# Substitutions in a nanobody against a GmrSD C-terminal domain

The target is a GmrSD restriction endonucleases C-terminal domain-containing protein from Lactobacillales.

Target sequence: MTESGVSNSILYVNEFLFSLEKGMDFNLNGNIDIEHIMPQSGLNRENIMSDAGLESQEEFRDYAEKLGNKILLESEINRGIGDAWFRTKRENTITSGHGYIGSKFPIAKSLVNYVNDTWTKTDIEVATEKAAKRIADFIFE

Starting nanobody, numbered sequentially along the chain: QVQLVESGGGLVQAGGSLRLSCAASGFTSPILVMAWYRQAPGKEREWVAAILVETGSTKYADSVKGRFTISRDNAKNTVYLQMNSLKPEDTAVYYCYVISSTGYWGQGTQVTVSA

Co-folded model of the target and the binder:
């Protein structure tokens, strides 16, 4: 079994740095899960791969684990959204406070109003590049 | 049991200096970030300074850059905020914030800067 390690720590640092960039408060409380924006598994895998523009299971697995696809989320909220795809995760929370709109975490909250209704391979690549640059700028500043 | 003990607040005249300390103990997971926030009466809490423990890299809010210095005693898990050239606008309760397996807040220490 693979434990959370250096990669999980980097997600906490990324969320903190994102909060500073956006002028948001960053308050880590309660039970915290790592949320995959593009789910790493689930009943809709083929549809998710197709919608994201991914062509193989290996590519799907690789992209699911990229830095730009992983965010912090409250465990209770994560349980409520399950393996739902991107539009559903946001729409399901608009009126009830469940899902991303109910989250206190900076990145999840920012995704509520994401410019596109889809979360594709390109979105993951861009988010990964932005997160990596954010972290590198802090480290090498 | 995790504890954060803040100290060093007080009353000081404008132009003066204070040094805040936050001693962290009881952590079983690695400390990732140590930071200072502040909250003035009637205002939202705002970030002041941070240090990334692994690298020693620091970052500051624009309003304090050049006047405040965050530092860490590697041997004791203690973070400091050296506050120089204090202004009445710096008056606030200052909070230590530590990111590890989750986030931990100190109880706060009052800093009052008189004109």

All structures and binding effects here are computed rather than measured.

## T to F at position 102

Binder T102, in CDR3, hydrogen-bonds to the backbone of target L28. With this substitution, predicted affinity drops sharply, and the starting design remains the parent. The model cannot place the variant reliably. Phenylalanine has no hydroxyl to offer the backbone, and its ring probably crowds the target loop.

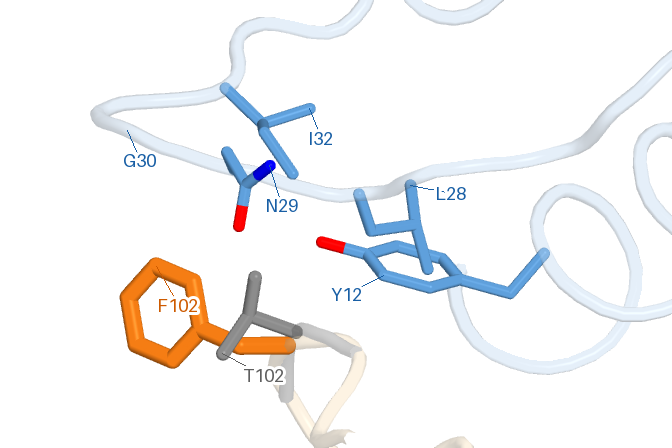
T to F at position 102, overlaid on the parent's pose near target L28 and N29, with the old side chain gray, the new one orange and target residues blue. The close-ups each come from a single predicted structure, whose polar contacts are dashed; a bond that most other predictions lack is treated as absent in the text.

## A to R at position 35, L to F at 52, S to Y at 57

Binder A35 grazes target F16, L52 rests against V13 and F138, and S57 packs against F138 and I139 and hydrogen-bonds to their backbone. The binder with these substitutions is predicted to fall far short of the parent. No dependable complex emerges. All three side chains grow, so crowding is plausible, but none can be blamed individually.

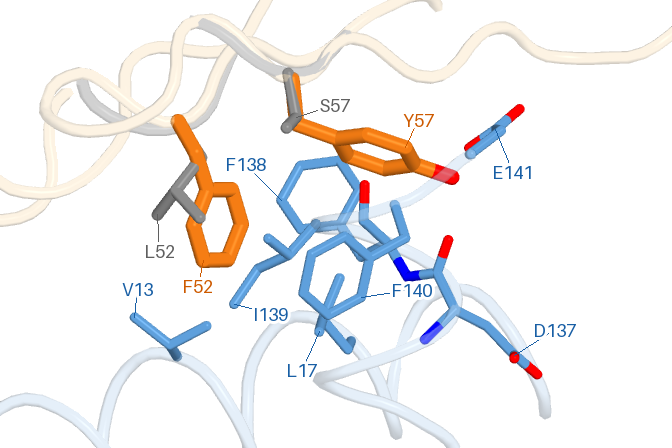
L to F at 52 and S to Y at 57, overlaid on the parent's pose near target V13, F138 and I139.

## L to I at position 32, T to S at 102

Binder L32, in CDR1, lies against target S9 and Y12, while T102 bonds to the L28 backbone. With both substituted, the binder appears in the model to bind about as tightly, and the parent stands. The new residues keep those contacts, although binder L52 loses target V13. Preserving a hydrophobe and a hydroxyl probably explains the tolerance.

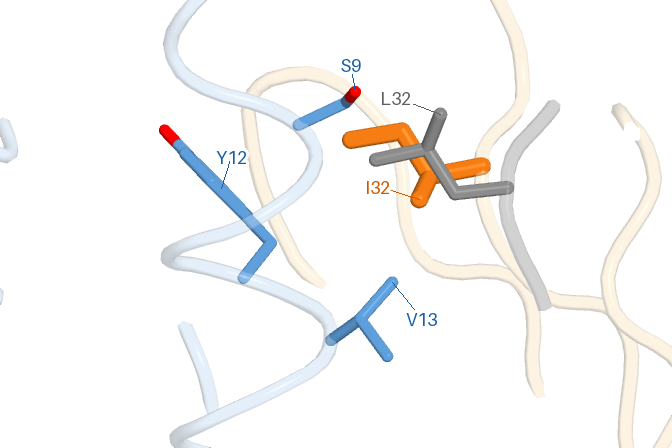
L to I at 32, beside target S9, Y12 and V13.

## A to E at position 35

The methyl of binder A35 only just reaches target F16. The glutamate variant is expected to lose much of its affinity and is dropped. Its placement is uncertain, but burying a larger, charged group against an aromatic ring would be costly.

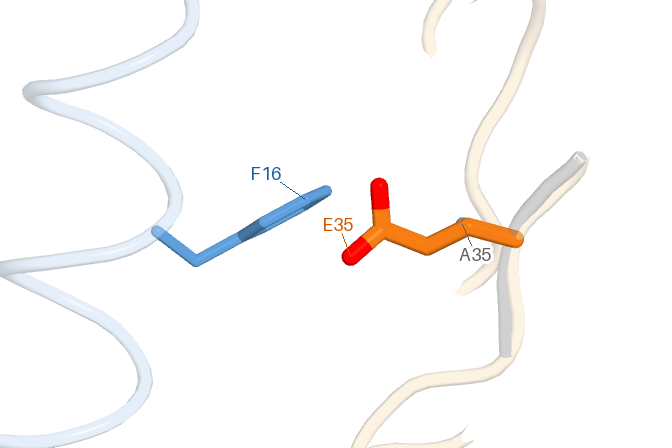
A to E at 35, overlaid on the parent's pose beside target F16.

## A to S at position 50, L to V at 52, K to L at 59

In CDR2, binder A50 contacts target F16, L52 contacts V13 and F138, and K59 lies along F138. With these substitutions, computed affinity falls steeply, so the parent stays. There is no trustworthy structure to inspect. A hydroxyl beside target F16 or a shorter reach toward F138 could each weaken the hydrophobic packing.

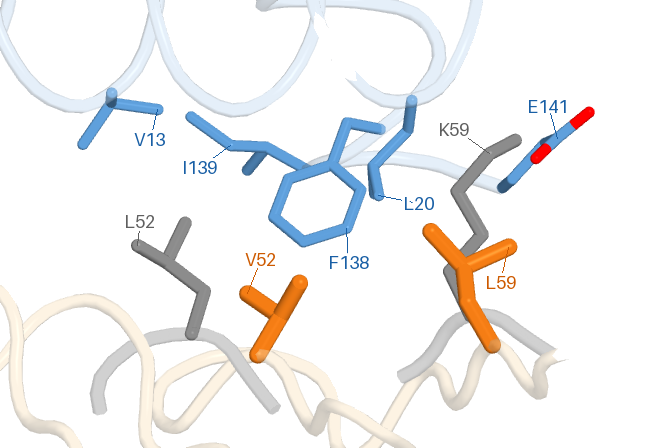
L to V at 52 and K to L at 59, near target V13, L20 and F138.

## L to V at position 32, I to V at 99, G to P at 103

Binder L32 meets target S9 and Y12, I99 nestles among Y12, F16, F26 and L28, and G103 brushes L28. The binder with this trio badly underperforms the parent in the prediction and is set aside. No clear binding mode is found. The valines may underfill their sites, or proline may distort CDR3.

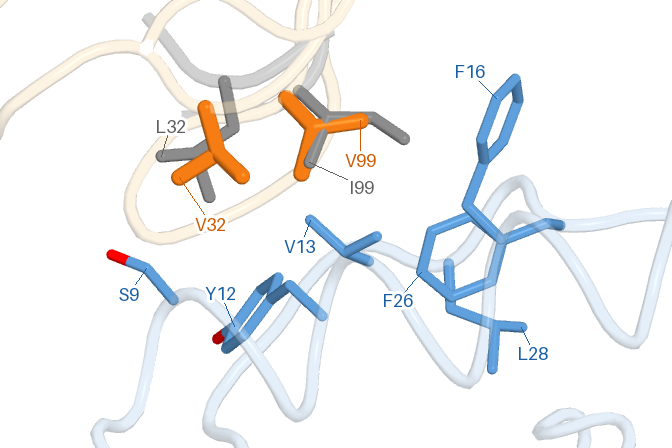
I to V at 99 and L to V at 32, near target S9, Y12, F16 and F26.

## S to V at position 57, Y to D at 97, T to Y at 102

All three binder residues hydrogen-bond to target backbone: S57 at F138 and I139, Y97 at F26 and L28, and T102 at L28. With them replaced, the binder is modelled to bind far less tightly, leaving the parent unchanged. The complex is poorly defined. Aspartate removes a ring that packed against target F26, and tyrosine at 102 may be too bulky, as phenylalanine seemed to be.

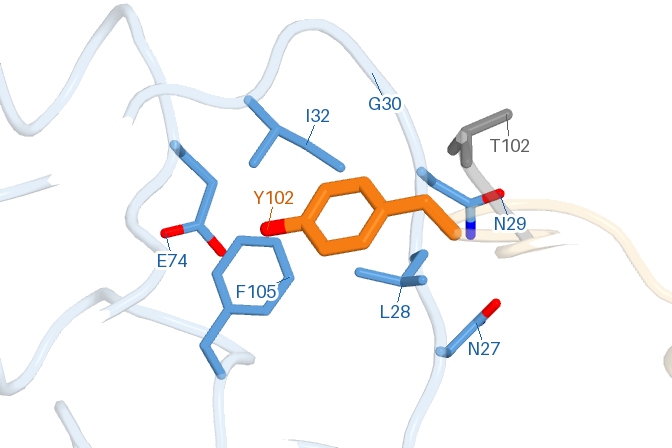
T to Y at 102, overlaid on the parent's pose near target N27, L28 and N29.

## Y to F at position 97, T to N at 102, G to L at 103

Binder Y97 and T102 hydrogen-bond to the target loop around F26 and L28, and G103 skims L28. This variant is predicted to suffer a large loss of affinity and is discarded. Its geometry is unresolved. Losing the hydroxyls at 97 and 102 could explain this, but so could the added bulk at 103.

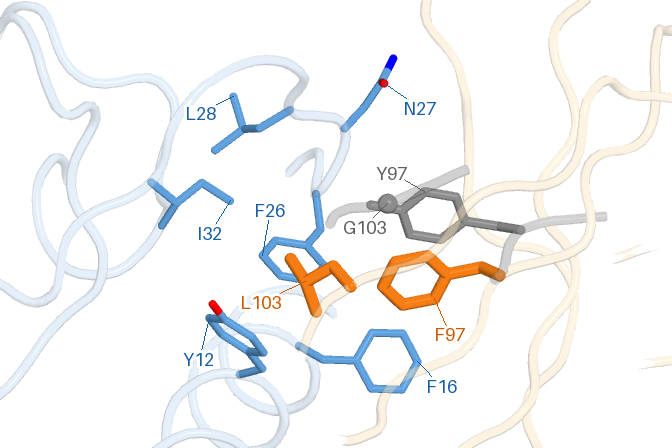
Y to F at 97 and G to L at 103, near target F26, N27 and L28.

## A to L at position 35

Binder A35 sits at the edge of contact with target F16. With leucine there, affinity is expected to decrease greatly, and the parent is kept. The model settles on no convincing complex. Since leucine and glutamate each fare poorly alone, size is a likelier common problem than charge.

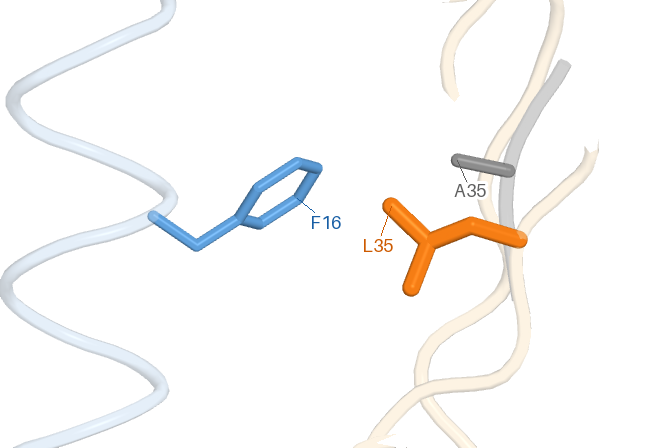
A to L at 35, beside target F16.

## L to I at position 52, I to V at 99, T to L at 102

Binder L52 touches target V13 and F138, I99 sits in the cluster around F16 and F26, and T102 bonds to the L28 backbone. The binder with these substitutions is computed to trail the parent by a wide margin and goes no further. It has no reliable orientation. Leucine cannot make the side-chain hydrogen bond at 102, though the other substitutions may also contribute.

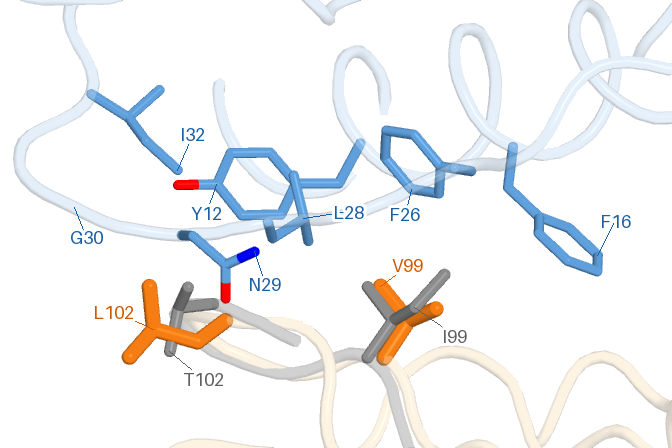
I to V at 99 and T to L at 102, near target F16, F26, L28 and N29.

## L to Y at position 52, S to R at 100

Binder L52 leans on target V13 and F138, while S100 hardly reaches Y12. With this pair, the binder is predicted to bind more tightly and becomes the new parent.

Binder Y52 packs against target F138 and I139, and R100 hydrogen-bonds through its backbone to S9. Binder W47 gains contact with target F16, and T55 bonds to the I139 backbone. In exchange, binder L32 loses target Y12, S57 loses its packing on I139, and Y97 loses its bond to F26. A broad ring may suit this hydrophobic helix end, although neither substitution is tested alone.

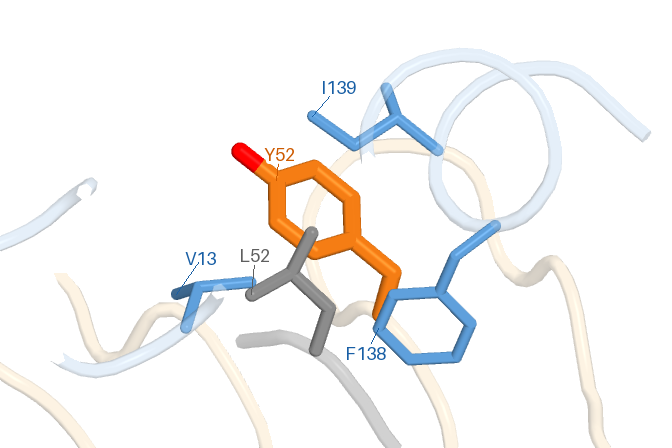
L to Y at 52, near target V13, F138 and I139.

## A to V at position 50, K to L at 59

In the new parent, binder A50 contacts target F16 and F138, and K59 contacts L20 and F138. This variant is expected to lose affinity heavily and is not retained. Its position on the target is uncertain. Valine may overfill the gap between the two rings, or branched leucine may fit worse than lysine's flexible chain.

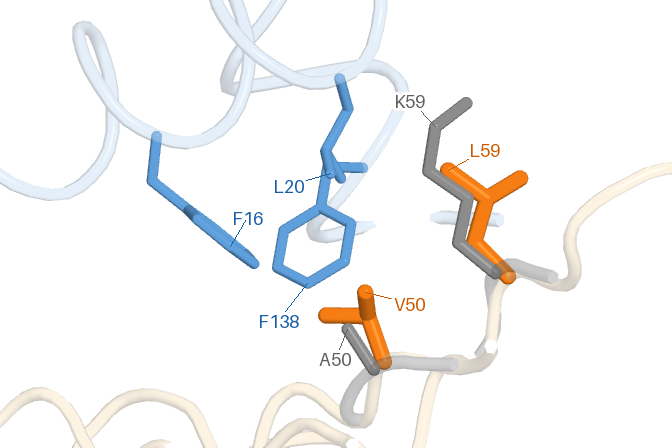
A to V at 50 and K to L at 59, near target F16, L20 and F138.

## T to Y at position 55, K to P at 59, G to T at 103

Binder T55 packs against target I139 and bonds to its backbone, K59 spans L20 and F138, and G103 lightly touches L28 and N29. With these substitutions, modelled affinity declines steeply, and the parent stays. No credible complex forms. Tyrosine may displace the bond at 55, and proline could disrupt the strand at 59.

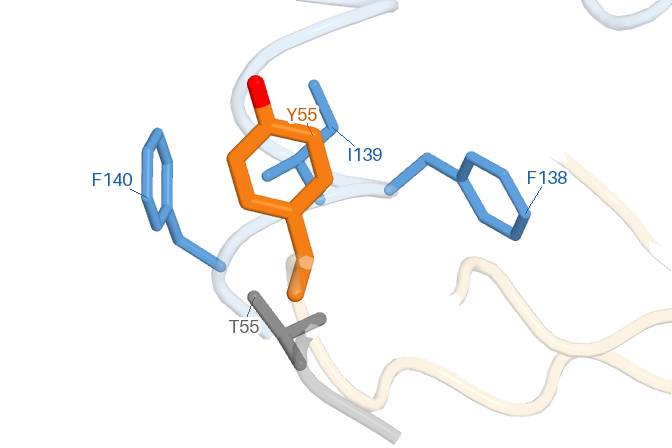
T to Y at 55, overlaid on the parent's pose near target F138, I139 and F140.

## S to G at position 57

Binder S57 hydrogen-bonds to the backbone of target I139. The binder with glycine is predicted to outbind the parent and takes its place. G57 only grazes target F138, I139 and E141, while binder I99 gains contact with target F26 and W47 loses F16. These contacts do not readily explain the gain. Glycine may let CDR2 settle more comfortably around its own Y52.

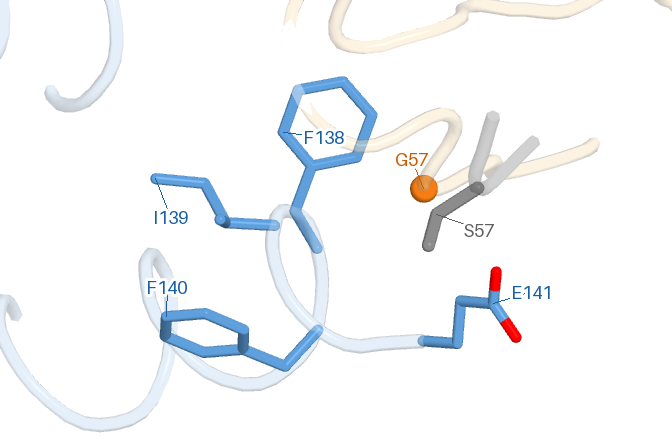
S to G at 57, near target F138, I139 and E141.

## V to P at position 53, R to S at 100, T to S at 102

Binder V53 makes no consistent target contact, R100 now merely brushes target Y12, and T102 bonds to the L28 backbone. With these substitutions, the binder appears in the model to bind more tightly, and it becomes the parent.

Binder S102 keeps the bond to target L28 and adds one to N29, while P53 and S100 contact as little as their predecessors. Binder I99 gains target Y12, but Y97 loses its bond to L28 and W105 its bond to N27. Proline may stiffen CDR2, and serine may orient its hydroxyl more freely. However, serine at 102 brought no gain when paired with isoleucine at 32, so the credit remains unassigned.

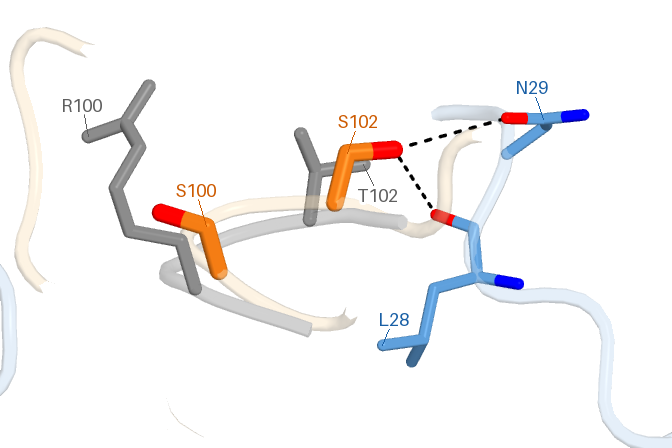
T to S at 102 and R to S at 100, with target L28 and N29.

## P to S at position 30, L to I at 32

Binder P30 has no lasting target contact, and L32 rests against target S9 and Y12. This variant is expected to keep roughly the parent's affinity and does not replace it. Binder S30 also stays clear, I32 retains only target S9, and Y52 picks up V13. The lost and gained packing may offset each other.

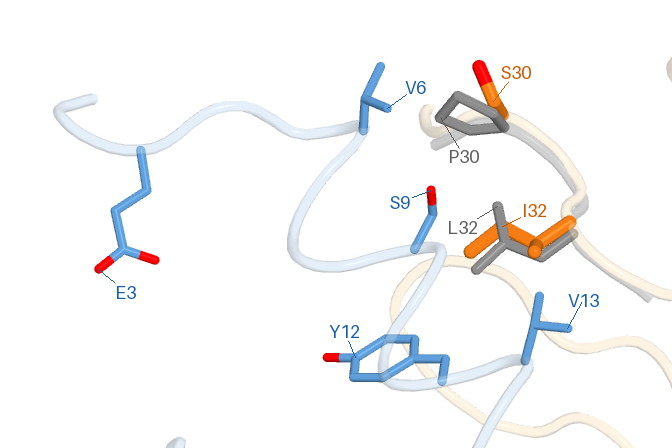
L to I at 32 and P to S at 30, near target S9, Y12 and V13.

## What the predictions favor

The best design carries L to Y at position 52, V to P at 53, S to G at 57 and T to S at 102. It is predicted to bind far better than the start, with a confidently modelled interface.

Final sequence: QVQLVESGGGLVQAGGSLRLSCAASGFTSPILVMAWYRQAPGKEREWVAAIYPETGGTKYADSVKGRFTISRDNAKNTVYLQMNSLKPEDTAVYYCYVISSSGYWGQGTQVTVSA

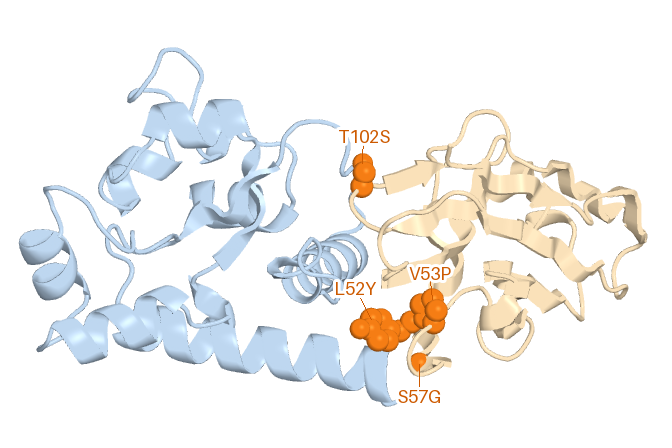
The final complex, with the target pale blue, the binder pale orange and side chains that differ from the start as orange spheres.

The predictions favor a close hydrophobic fit around target F16 and F138. Binder V33 and A50 touch both rings, A35 and Y37 meet F16, and I99 bridges Y12, F16 and F26. Binder W47 and K59 cover target L20, and Y52 lies against F138 and I139. Position 35 should stay small, while 32 accepts leucine or isoleucine. Alanine at 50, lysine at 59 and isoleucine at 99 are prudent to keep, though they were only changed in combination.

Around this core, binder hydroxyls engage exposed target backbone: T55 at I139, Y97 at F26, and S102 at L28, with a further bond to N29. Binder R45 adds a salt bridge to target D25. Glycine is preferred to serine at 57 in the Y52 background, and arginine at 100 appears dispensable. The clearest things to avoid are bulk at 35 and an aromatic ring in place of the small hydroxyl side chain at 102.